Designing an antibody against a bacterial cold-shock domain protein

An exposed tryptophan marks the binding site on this bacterial CSD domain-containing protein. It shares the face of a beta sheet with several phenylalanines, and charged residues line the rim.

Target: MASGTVKWFNAEKGFGFISHQGNPDLFAHFSAIKSTGFKKLNEGDEVDFDVQQGQNGKGPQATNIVVTKAAPEGSYNSRPQRSNSW

Starting antibody Fv: VH: EVQLVQSGAEVKKPGESLKISCKGSGYTSPANIIGWVRQMPGKGLEWMGDIFFYGSTPTYSEKFKVQVTISADKSISTAYLQWSSLKASDTAMYYCARLYTDTSSENAYYFDYWGQGTLVTVSS VL: DIVMTQTPLSLSVTPGQPASISCRSSQSLVDKKGNNILHWYLQKPGQSPQLLIYKASNRFSGVPDRFSGSGSGTDFTLKISRVEAEDVGVYYCSQTLTNHITFGQGTKVEIK

Structure prediction before any mutation:
């Protein structure tokens, strides 16, 4: 179990990166987010996650991602409606 | 080192179907996006679309979205470009290239490695 | 789609002399983080394109330091301080700011 801050998340492509202190930025896919609603992250969200090593040399990624503290509303442009761009 | 190897040149007749491939190796991140770029004889580069290997829906250029299908098989690190019915105007060089994700921002993508190209000739 | 306009479309250069290529976009290429999302590629005769400059001014690995990129917003420039025979080919600018990638028309660089 590790903690970090969402660096950015592209809701249209469905992935982003987590800043993980003292480590390279960590790939995060929307399917790894533990949520029953719309699966996205926002820049500045604080998250807990597990690190899963990739297969065939594809590199590590975050799994079981949980938002522990949402970013303040003014730190990102807009709140997307439920639906559509991925 | 990342390498993209494309399937060989094709000579086809109008109306035939075709699926060409782009197999990647040497990736160090799950954030792999493969784009397809057309170059008609003597012309410039045109982005046709791209696909995010991690199972996302492909993105298409408006010009090409009804003309081709872009797909991937991530288990073998391979992207595909496919026509259901070729036209003579599809005669071109087709490149695949990796859109590298520079983690500095969500928009920082650029084509860092290119395949060798697949020449498709469609003539009667 | 963002239109990318290159000038000149063709350039004939004496070996050892500088060359300059302009790229103008129909709208700003600055992202939320302040990056200029504009890239330069070279296609040498008979070869696949190759990345030269990313995010307006960053040289890709292995690219000689005679290549430099500058500009911001809508106006960008690629400079070659001393053109060599191996620099012959077609230079393209491209933007990836939107999910609909576009290229300039290309600038053919030749040695005269």
């Amino acid at each position: 179990m590790a903690s970090g801050t969402v660096k950015w998340f592209n809701a249209e492509k469905g992935f982003g990166f987590i800043s993980h202190q003292g480590n390279p930025d960590l790939f995060a896919h929307f399917s790894a987010i533990k949520s029953t609603g719309f699966k996205k992250l926002n820049e500045g969200d604080e998250v807990d996650f597990d690190v899963q090593q990739g297969q065939n040399g594809k590199g590590p990624q975050a799994t079981n991602i949980v938002v522990t503290k949402a970013a303040p509303e003014g730190s990102y442009n807009s709140r997307p409606q439920r639906s559509n761009s991925w | 080192e990342v390498q993209l190897v494309q399937s060989g040149a094709e000579v086809k007749k109008p109306g035939e179907s075709l699926k060409i491939s782009c197999k990647g190796s040497g990736y160090t991140s799950p954030a792999n996006i493969i784009g397809w770029v057309r170059q008609m004889p003597g012309k410039g580069l045109e982005w046709m679309g791209d696909i995010f290997f991690y199972g996302s829906t492909p993105t298409y250029s408006e010009k090409f979205k009804v003309q081709v299908t872009i797909s991937a098989d991530k288990s073998i690190s391979t992207a595909y470009l496919q026509w259901s019915s070729l036209k003579a105007s599809d005669t071109a060089m087709y490149y695949c290239a990796r859109l590298y994700t520079d983690t500095s921002s969500e928009n920082a993508y650029y084509f860092d490695y290119w395949g060798q190209g697949t020449l498709v000739t469609v003539s009667s | 789609d963002i239109v990318m306009t290159q000038t000149p479309l063709s350039l004939s250069v004496t070996p050892g002399q500088p060359a300059s290529i302009s790229c103008r976009s129909s709208q700003s290429l600055v992202d939320k983080k302040g990056n200029n999302i504009l890239h330069w590629y070279l296609q040498k005769p008979g070869q696949s394109p190759q990345l030269l400059i990313y995010k307006a001014s960053n040289r890709f690995s292995g690219v000689p330091d005679r290549f430099s990129g500058s500009g911001s917003g809508t106006d960008f420039t690629l400079k070659i301080s001393r053109v060599e025979a191996e620099d012959v080919g077609v230079y393209y600018c491209s933007q990836t700011l939107t999910n609909h990638i576009t290229f300039g028309q290309g600038t053919k660089v030749e040695i005269k």

All structures and outcomes here are computed predictions that no measurement has verified. Numbering runs sequentially along each chain rather than by an antibody scheme. Each candidate is built on, and compared with, the best design so far, called the incumbent.

1. Does heavy-chain T103->K/S104->D/Y109->F help or hurt? Result: it is predicted to hurt, and the starting design stays. In CDR-H3, the lysine loses threonine's hydrogen bonds to target K7 and D25. The aspartate forms a salt bridge with target K7 but lies near D25, so repulsion may offset that gain. The phenylalanine adds contact with target F15.

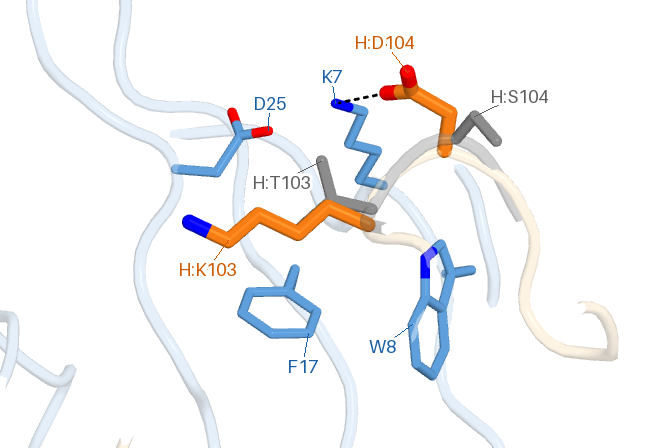
Heavy-chain T103->K/S104->D, with old side chains gray, new ones orange, and target K7, W8, F17 and D25 blue. These views use one predicted model apiece and draw its polar contacts as dashes; the text goes by what most predictions agree on, which may be fewer bonds.

2. Which tag fits heavy-chain T28->Y/P30->I/T103->I: better, worse or tie? Result: predicted to be far worse. In the incumbent, the CDR-H1 proline rests against target F27 and G59, while heavy-chain T103 hydrogen-bonds to target K7, W8 and D25. The candidate cannot be placed reliably on the target, so contacts cannot show which mutation is responsible.

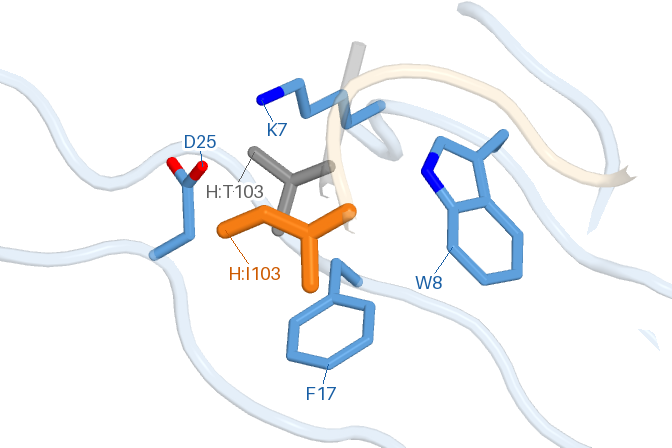
Heavy-chain T103->I with target K7, W8, F17 and D25.

3. Is binding lower or higher after heavy-chain P30->L/T57->V with light-chain H100->P? Result: predicted to be higher, and this becomes the incumbent. The leucine keeps target F27 and trades G59 for Q61, perhaps covering the sheet better. The CDR-H2 valine only grazes target E12 and K13, and the CDR-L3 position makes no lasting contact before or after. No single mutation can claim the gain.

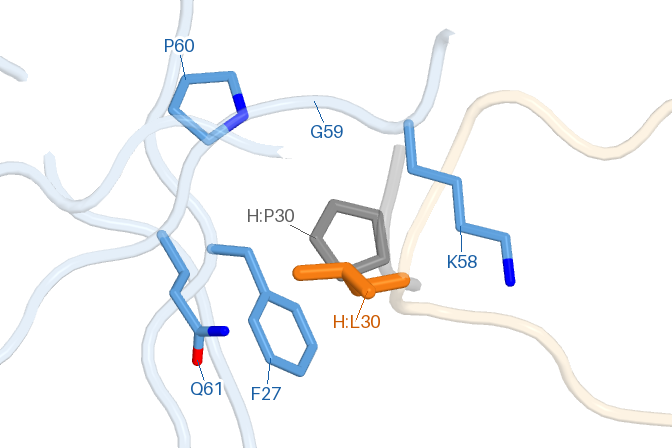
Heavy-chain P30->L with target F27, G59 and Q61.

4. Is heavy-chain D50->W/Y54->N expected to enhance or reduce affinity? Result: expected to reduce it greatly. CDR-H2 gives up an aspartate that pairs with target K13 and a tyrosine that lies against target F27 and H29 and hydrogen-bonds to Q61. Either loss could matter, but the candidate has no dependable modelled arrangement to inspect.

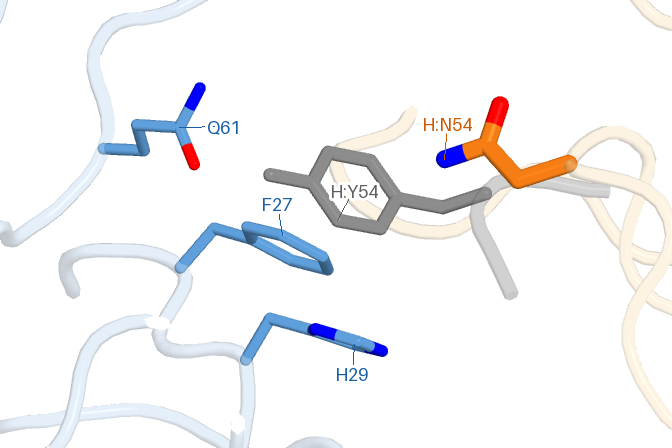
Heavy-chain Y54->N, overlaid on the incumbent's pose, with target F27, H29 and Q61.

5. How would binding shift with heavy-chain P58->T/Y109->F? Result: it is predicted to strengthen, and both mutations carry forward. The incumbent's tyrosine only brushes target W8, N10 and F15, whereas phenylalanine settles against W8 and F15. A ring without a hydroxyl may suit this aromatic patch. Heavy-chain position 58 stays off the target, but its neighbour V57 now meets target K13, so either mutation could contribute.

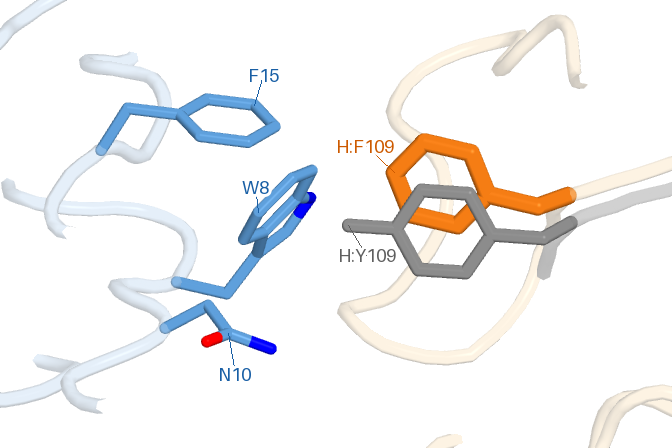
Heavy-chain Y109->F with target W8, N10 and F15.

6. Does heavy-chain T103->K/S105->V help or hurt? Result: it is predicted to hurt badly. The lysine drops the hydrogen bonds to target K7 and D25, and the valine loses serine's backbone bond to target W8. Heavy-chain F109 also leaves target W8 and F15 as heavy-chain T101 takes them up, which suggests an unfavorable shift of CDR-H3.

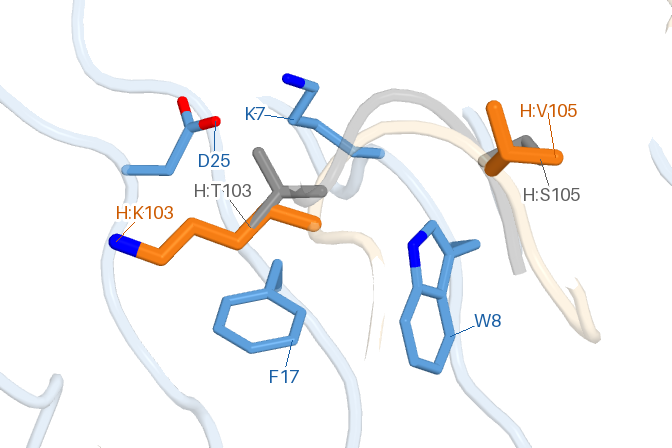
Heavy-chain T103->K/S105->V with target K7, W8, F17 and D25.

7. Is heavy-chain D50->S/Y54->H/E106->K better, worse or a tie? Result: computed to be worse. The salt bridge to target K13 disappears, and the histidine holds target H29 without reaching F27 or Q61. The lysine stays on target W8 but loses glutamate's hydrogen bond to N10. New contacts with the target's terminal W86 apparently do not compensate.

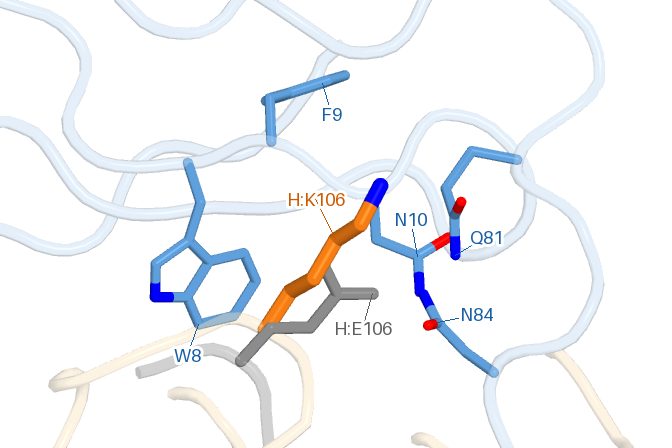
Heavy-chain E106->K with target W8, F9 and N10.

8. Is binding lower or higher after heavy-chain T101->V/T103->K? Result: predicted to be lower. The valine presses on target W8 and F15, where threonine makes little contact, but heavy-chain F109 loses target W8. The lysine also forfeits the hydrogen bond to target D25. The added hydrophobic contact may merely displace existing packing.

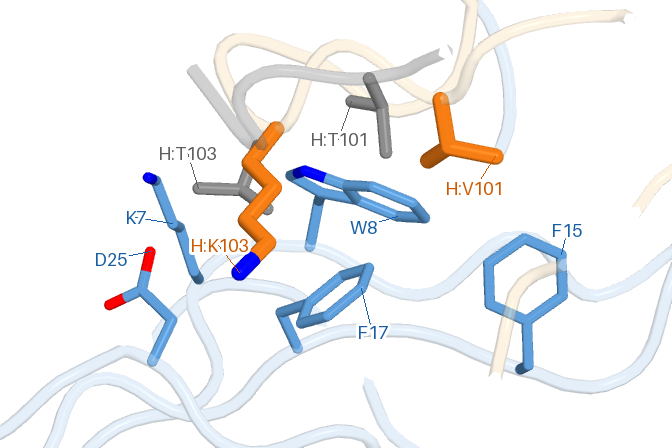
Heavy-chain T101->V/T103->K with target K7, W8, F15, F17 and D25.

9. Is heavy-chain T103->K/S105->V/E106->I expected to enhance or reduce affinity? Result: expected to reduce it sharply. The lysine and valine shed the same hydrogen bonds as in candidate 6. The isoleucine preserves glutamate's packing against target W8 and N10 but lacks its hydrogen bond to N10. Nonpolar contact seems a poor substitute for this loop's polar bonds.

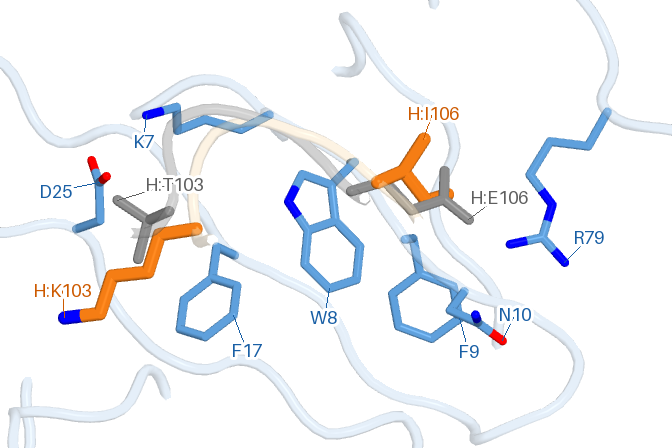
Heavy-chain T103->K/E106->I with target K7, W8, N10, F17 and D25.

10. How would binding shift with heavy-chain F52->L/T103->K and light-chain L97->D? Result: it is predicted to strengthen, giving a new incumbent. In CDR-L3, aspartate replaces a leucine with no stable contact and forms a salt bridge with target R79. The CDR-H2 leucine retains target F15 but releases K13, F27 and H29. The lysine keeps its backbone bonds to target K7 and W8 while losing D25. The new charge pair is a plausible source of the gain, though it is not tested alone.

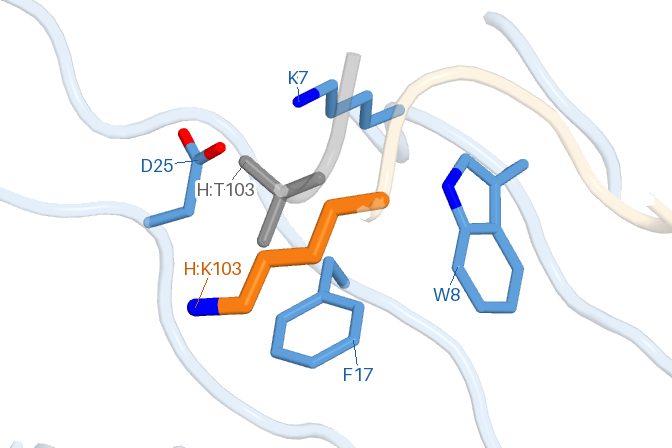
Heavy-chain T103->K with target K7, W8, F17 and D25.

11. Does heavy-chain L52->M/Y54->R with light-chain D97->A help or hurt? Result: it is predicted to hurt severely. The methionine adds target F27, and the arginine keeps most of tyrosine's contacts, apart from packing against target Q61. The alanine, however, cannot pair with target R79. This supports a role for that salt bridge, although losing the tyrosine ring may also cost.

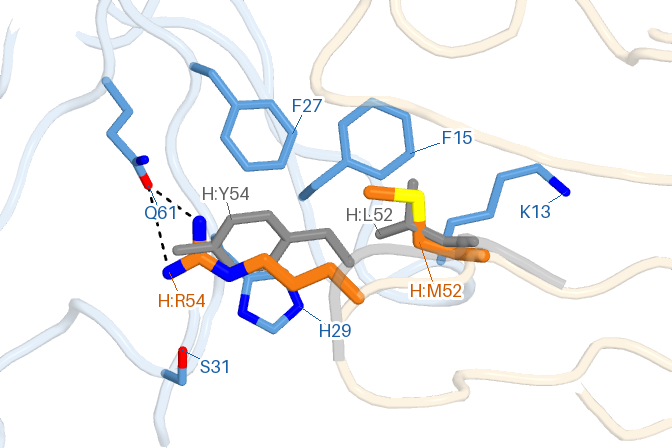
Heavy-chain L52->M/Y54->R with target F15, F27, H29 and Q61.

12. Which tag fits heavy-chain S104->D/S105->L/E106->I: better, worse or tie? Result: modelled as far worse. The aspartate again gains target K7 at the price of approaching D25. The leucine, like the serine it replaces, hardly reaches target W8. The isoleucine loses target F9 and the backbone bond to N10, probably loosening the loop.

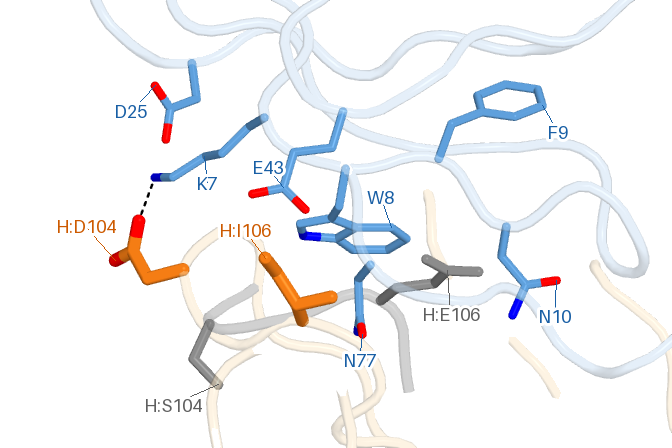
Heavy-chain S104->D/E106->I with target K7, W8, F9, N10 and D25.

13. Is binding lower or higher after heavy-chain L30->I/K103->D/N107->Y? Result: computed to be lower. The aspartate adds a salt bridge to target K7 and a hydrogen bond to W8, yet sits near the like-charged target D25. The isoleucine loses target K58, and the tyrosine exchanges a hydrogen bond to target N10 for contact with R79. Any of these could outweigh the gains.

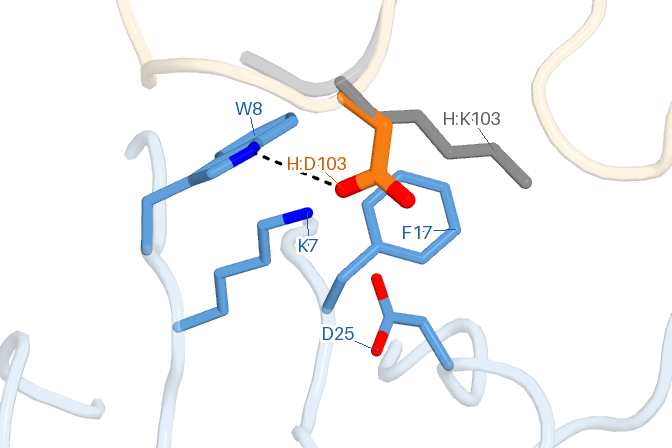
Heavy-chain K103->D with target K7, W8, F17 and D25.

14. Is heavy-chain L30->P/V57->T/S105->G expected to enhance or reduce affinity? Result: expected to reduce it. The proline returns to target G59, giving up K58 and Q61, and the threonine swaps packing against target K13 for a hydrogen bond to H29. Both reverse mutations from candidate 3, so the two outcomes agree. The glycine changes little direct contact but may make CDR-H3 too flexible.

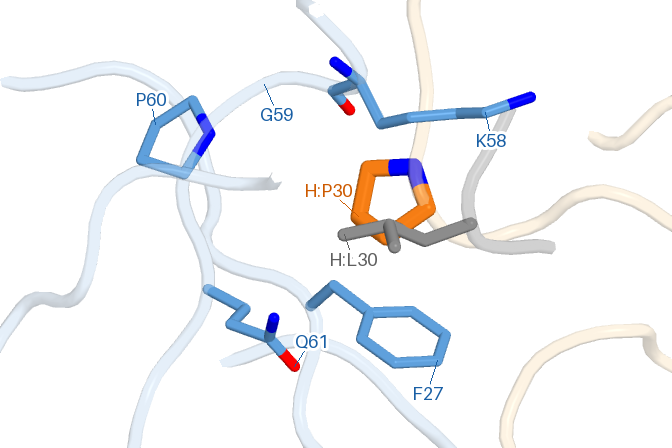
Heavy-chain L30->P with target F27, K58, G59 and Q61.

15. How would binding shift with heavy-chain E106->M/F109->W? Result: it is predicted to weaken. The methionine reproduces glutamate's contacts, and the tryptophan adds target W8 to K13 and F15. Heavy-chain N107 loses its hydrogen bond to target N10, but otherwise the contacts do not explain the decline.

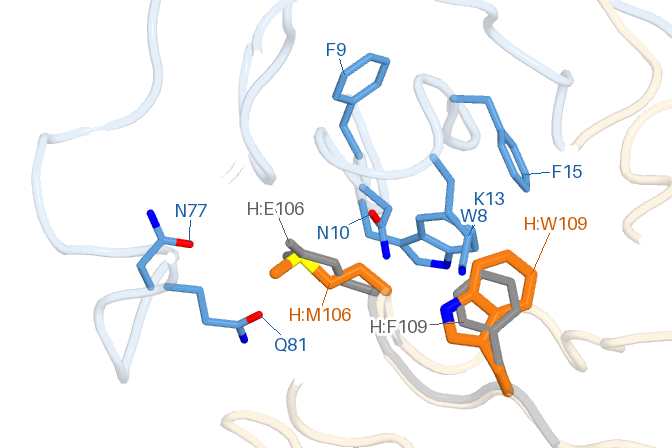
Heavy-chain E106->M/F109->W with target W8, F9, N10, K13 and F15.

16. Does heavy-chain E106->S with light-chain T98->Y/N99->H help or hurt? Result: neither, as predicted binding is about the same, and the incumbent stays. The serine keeps target W8 and the backbone bond to N10 but loses F9. The tyrosine turns a glancing contact with target R79 into packing and a hydrogen bond, while the histidine holds target E12 as asparagine does. Gains and losses may cancel.

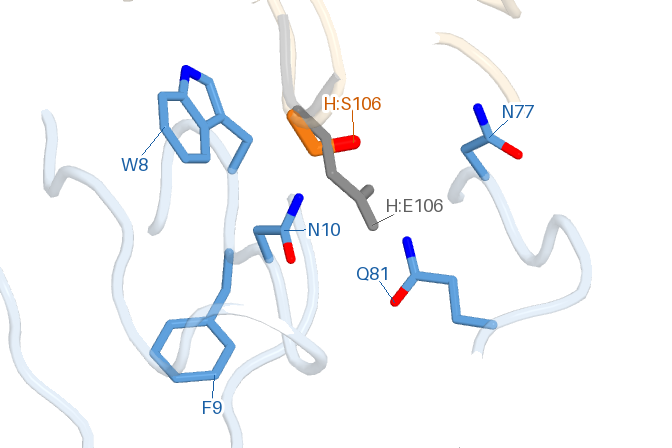
Heavy-chain E106->S with target W8, F9 and N10.

The best design overall is candidate 10, predicted to bind far better than the start and with a confidently modelled interface. It carries heavy-chain P30->L/F52->L/T57->V/P58->T/T103->K/Y109->F and light-chain L97->D/H100->P.

Final design: VH: EVQLVQSGAEVKKPGESLKISCKGSGYTSLANIIGWVRQMPGKGLEWMGDILFYGSVTTYSEKFKVQVTISADKSISTAYLQWSSLKASDTAMYYCARLYTDKSSENAFYFDYWGQGTLVTVSS VL: DIVMTQTPLSLSVTPGQPASISCRSSQSLVDKKGNNILHWYLQKPGQSPQLLIYKASNRFSGVPDRFSGSGSGTDFTLKISRVEAEDVGVYYCSQTDTNPITFGQGTKVEIK

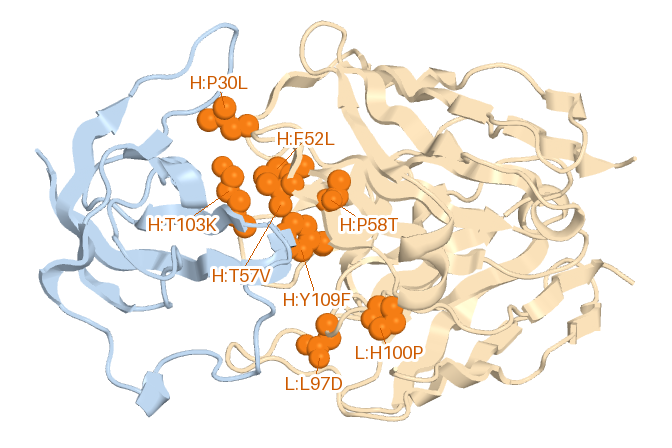
The final complex, with the target pale blue, the binder pale orange, and side chains that differ from the start as orange spheres.

Because the mutations come in groups, this target's preferences at single positions are inferences. Over its aromatic face, the predictions favor hydrophobic and aromatic side chains: heavy-chain L30 against target F27, heavy-chain L52 and F109 against target F15, and heavy-chain Y54 spanning target F27, H29 and Q61. Along target K7 to N10, they favor backbone hydrogen bonds from heavy-chain positions 103 and 106. Threonine or lysine can serve at the first, and glutamate or perhaps serine at the second.

At the rim, the predictions favor complementary charges: heavy-chain D50 with target K13, light-chain D97 with target R79, and light-chain K32 and K33 with target E43. They disfavor candidates that put aspartate at heavy-chain 103 or 104 near target D25, place hydrophobic side chains at heavy-chain 105 or 106, or replace heavy-chain D50, heavy-chain Y54 or light-chain D97.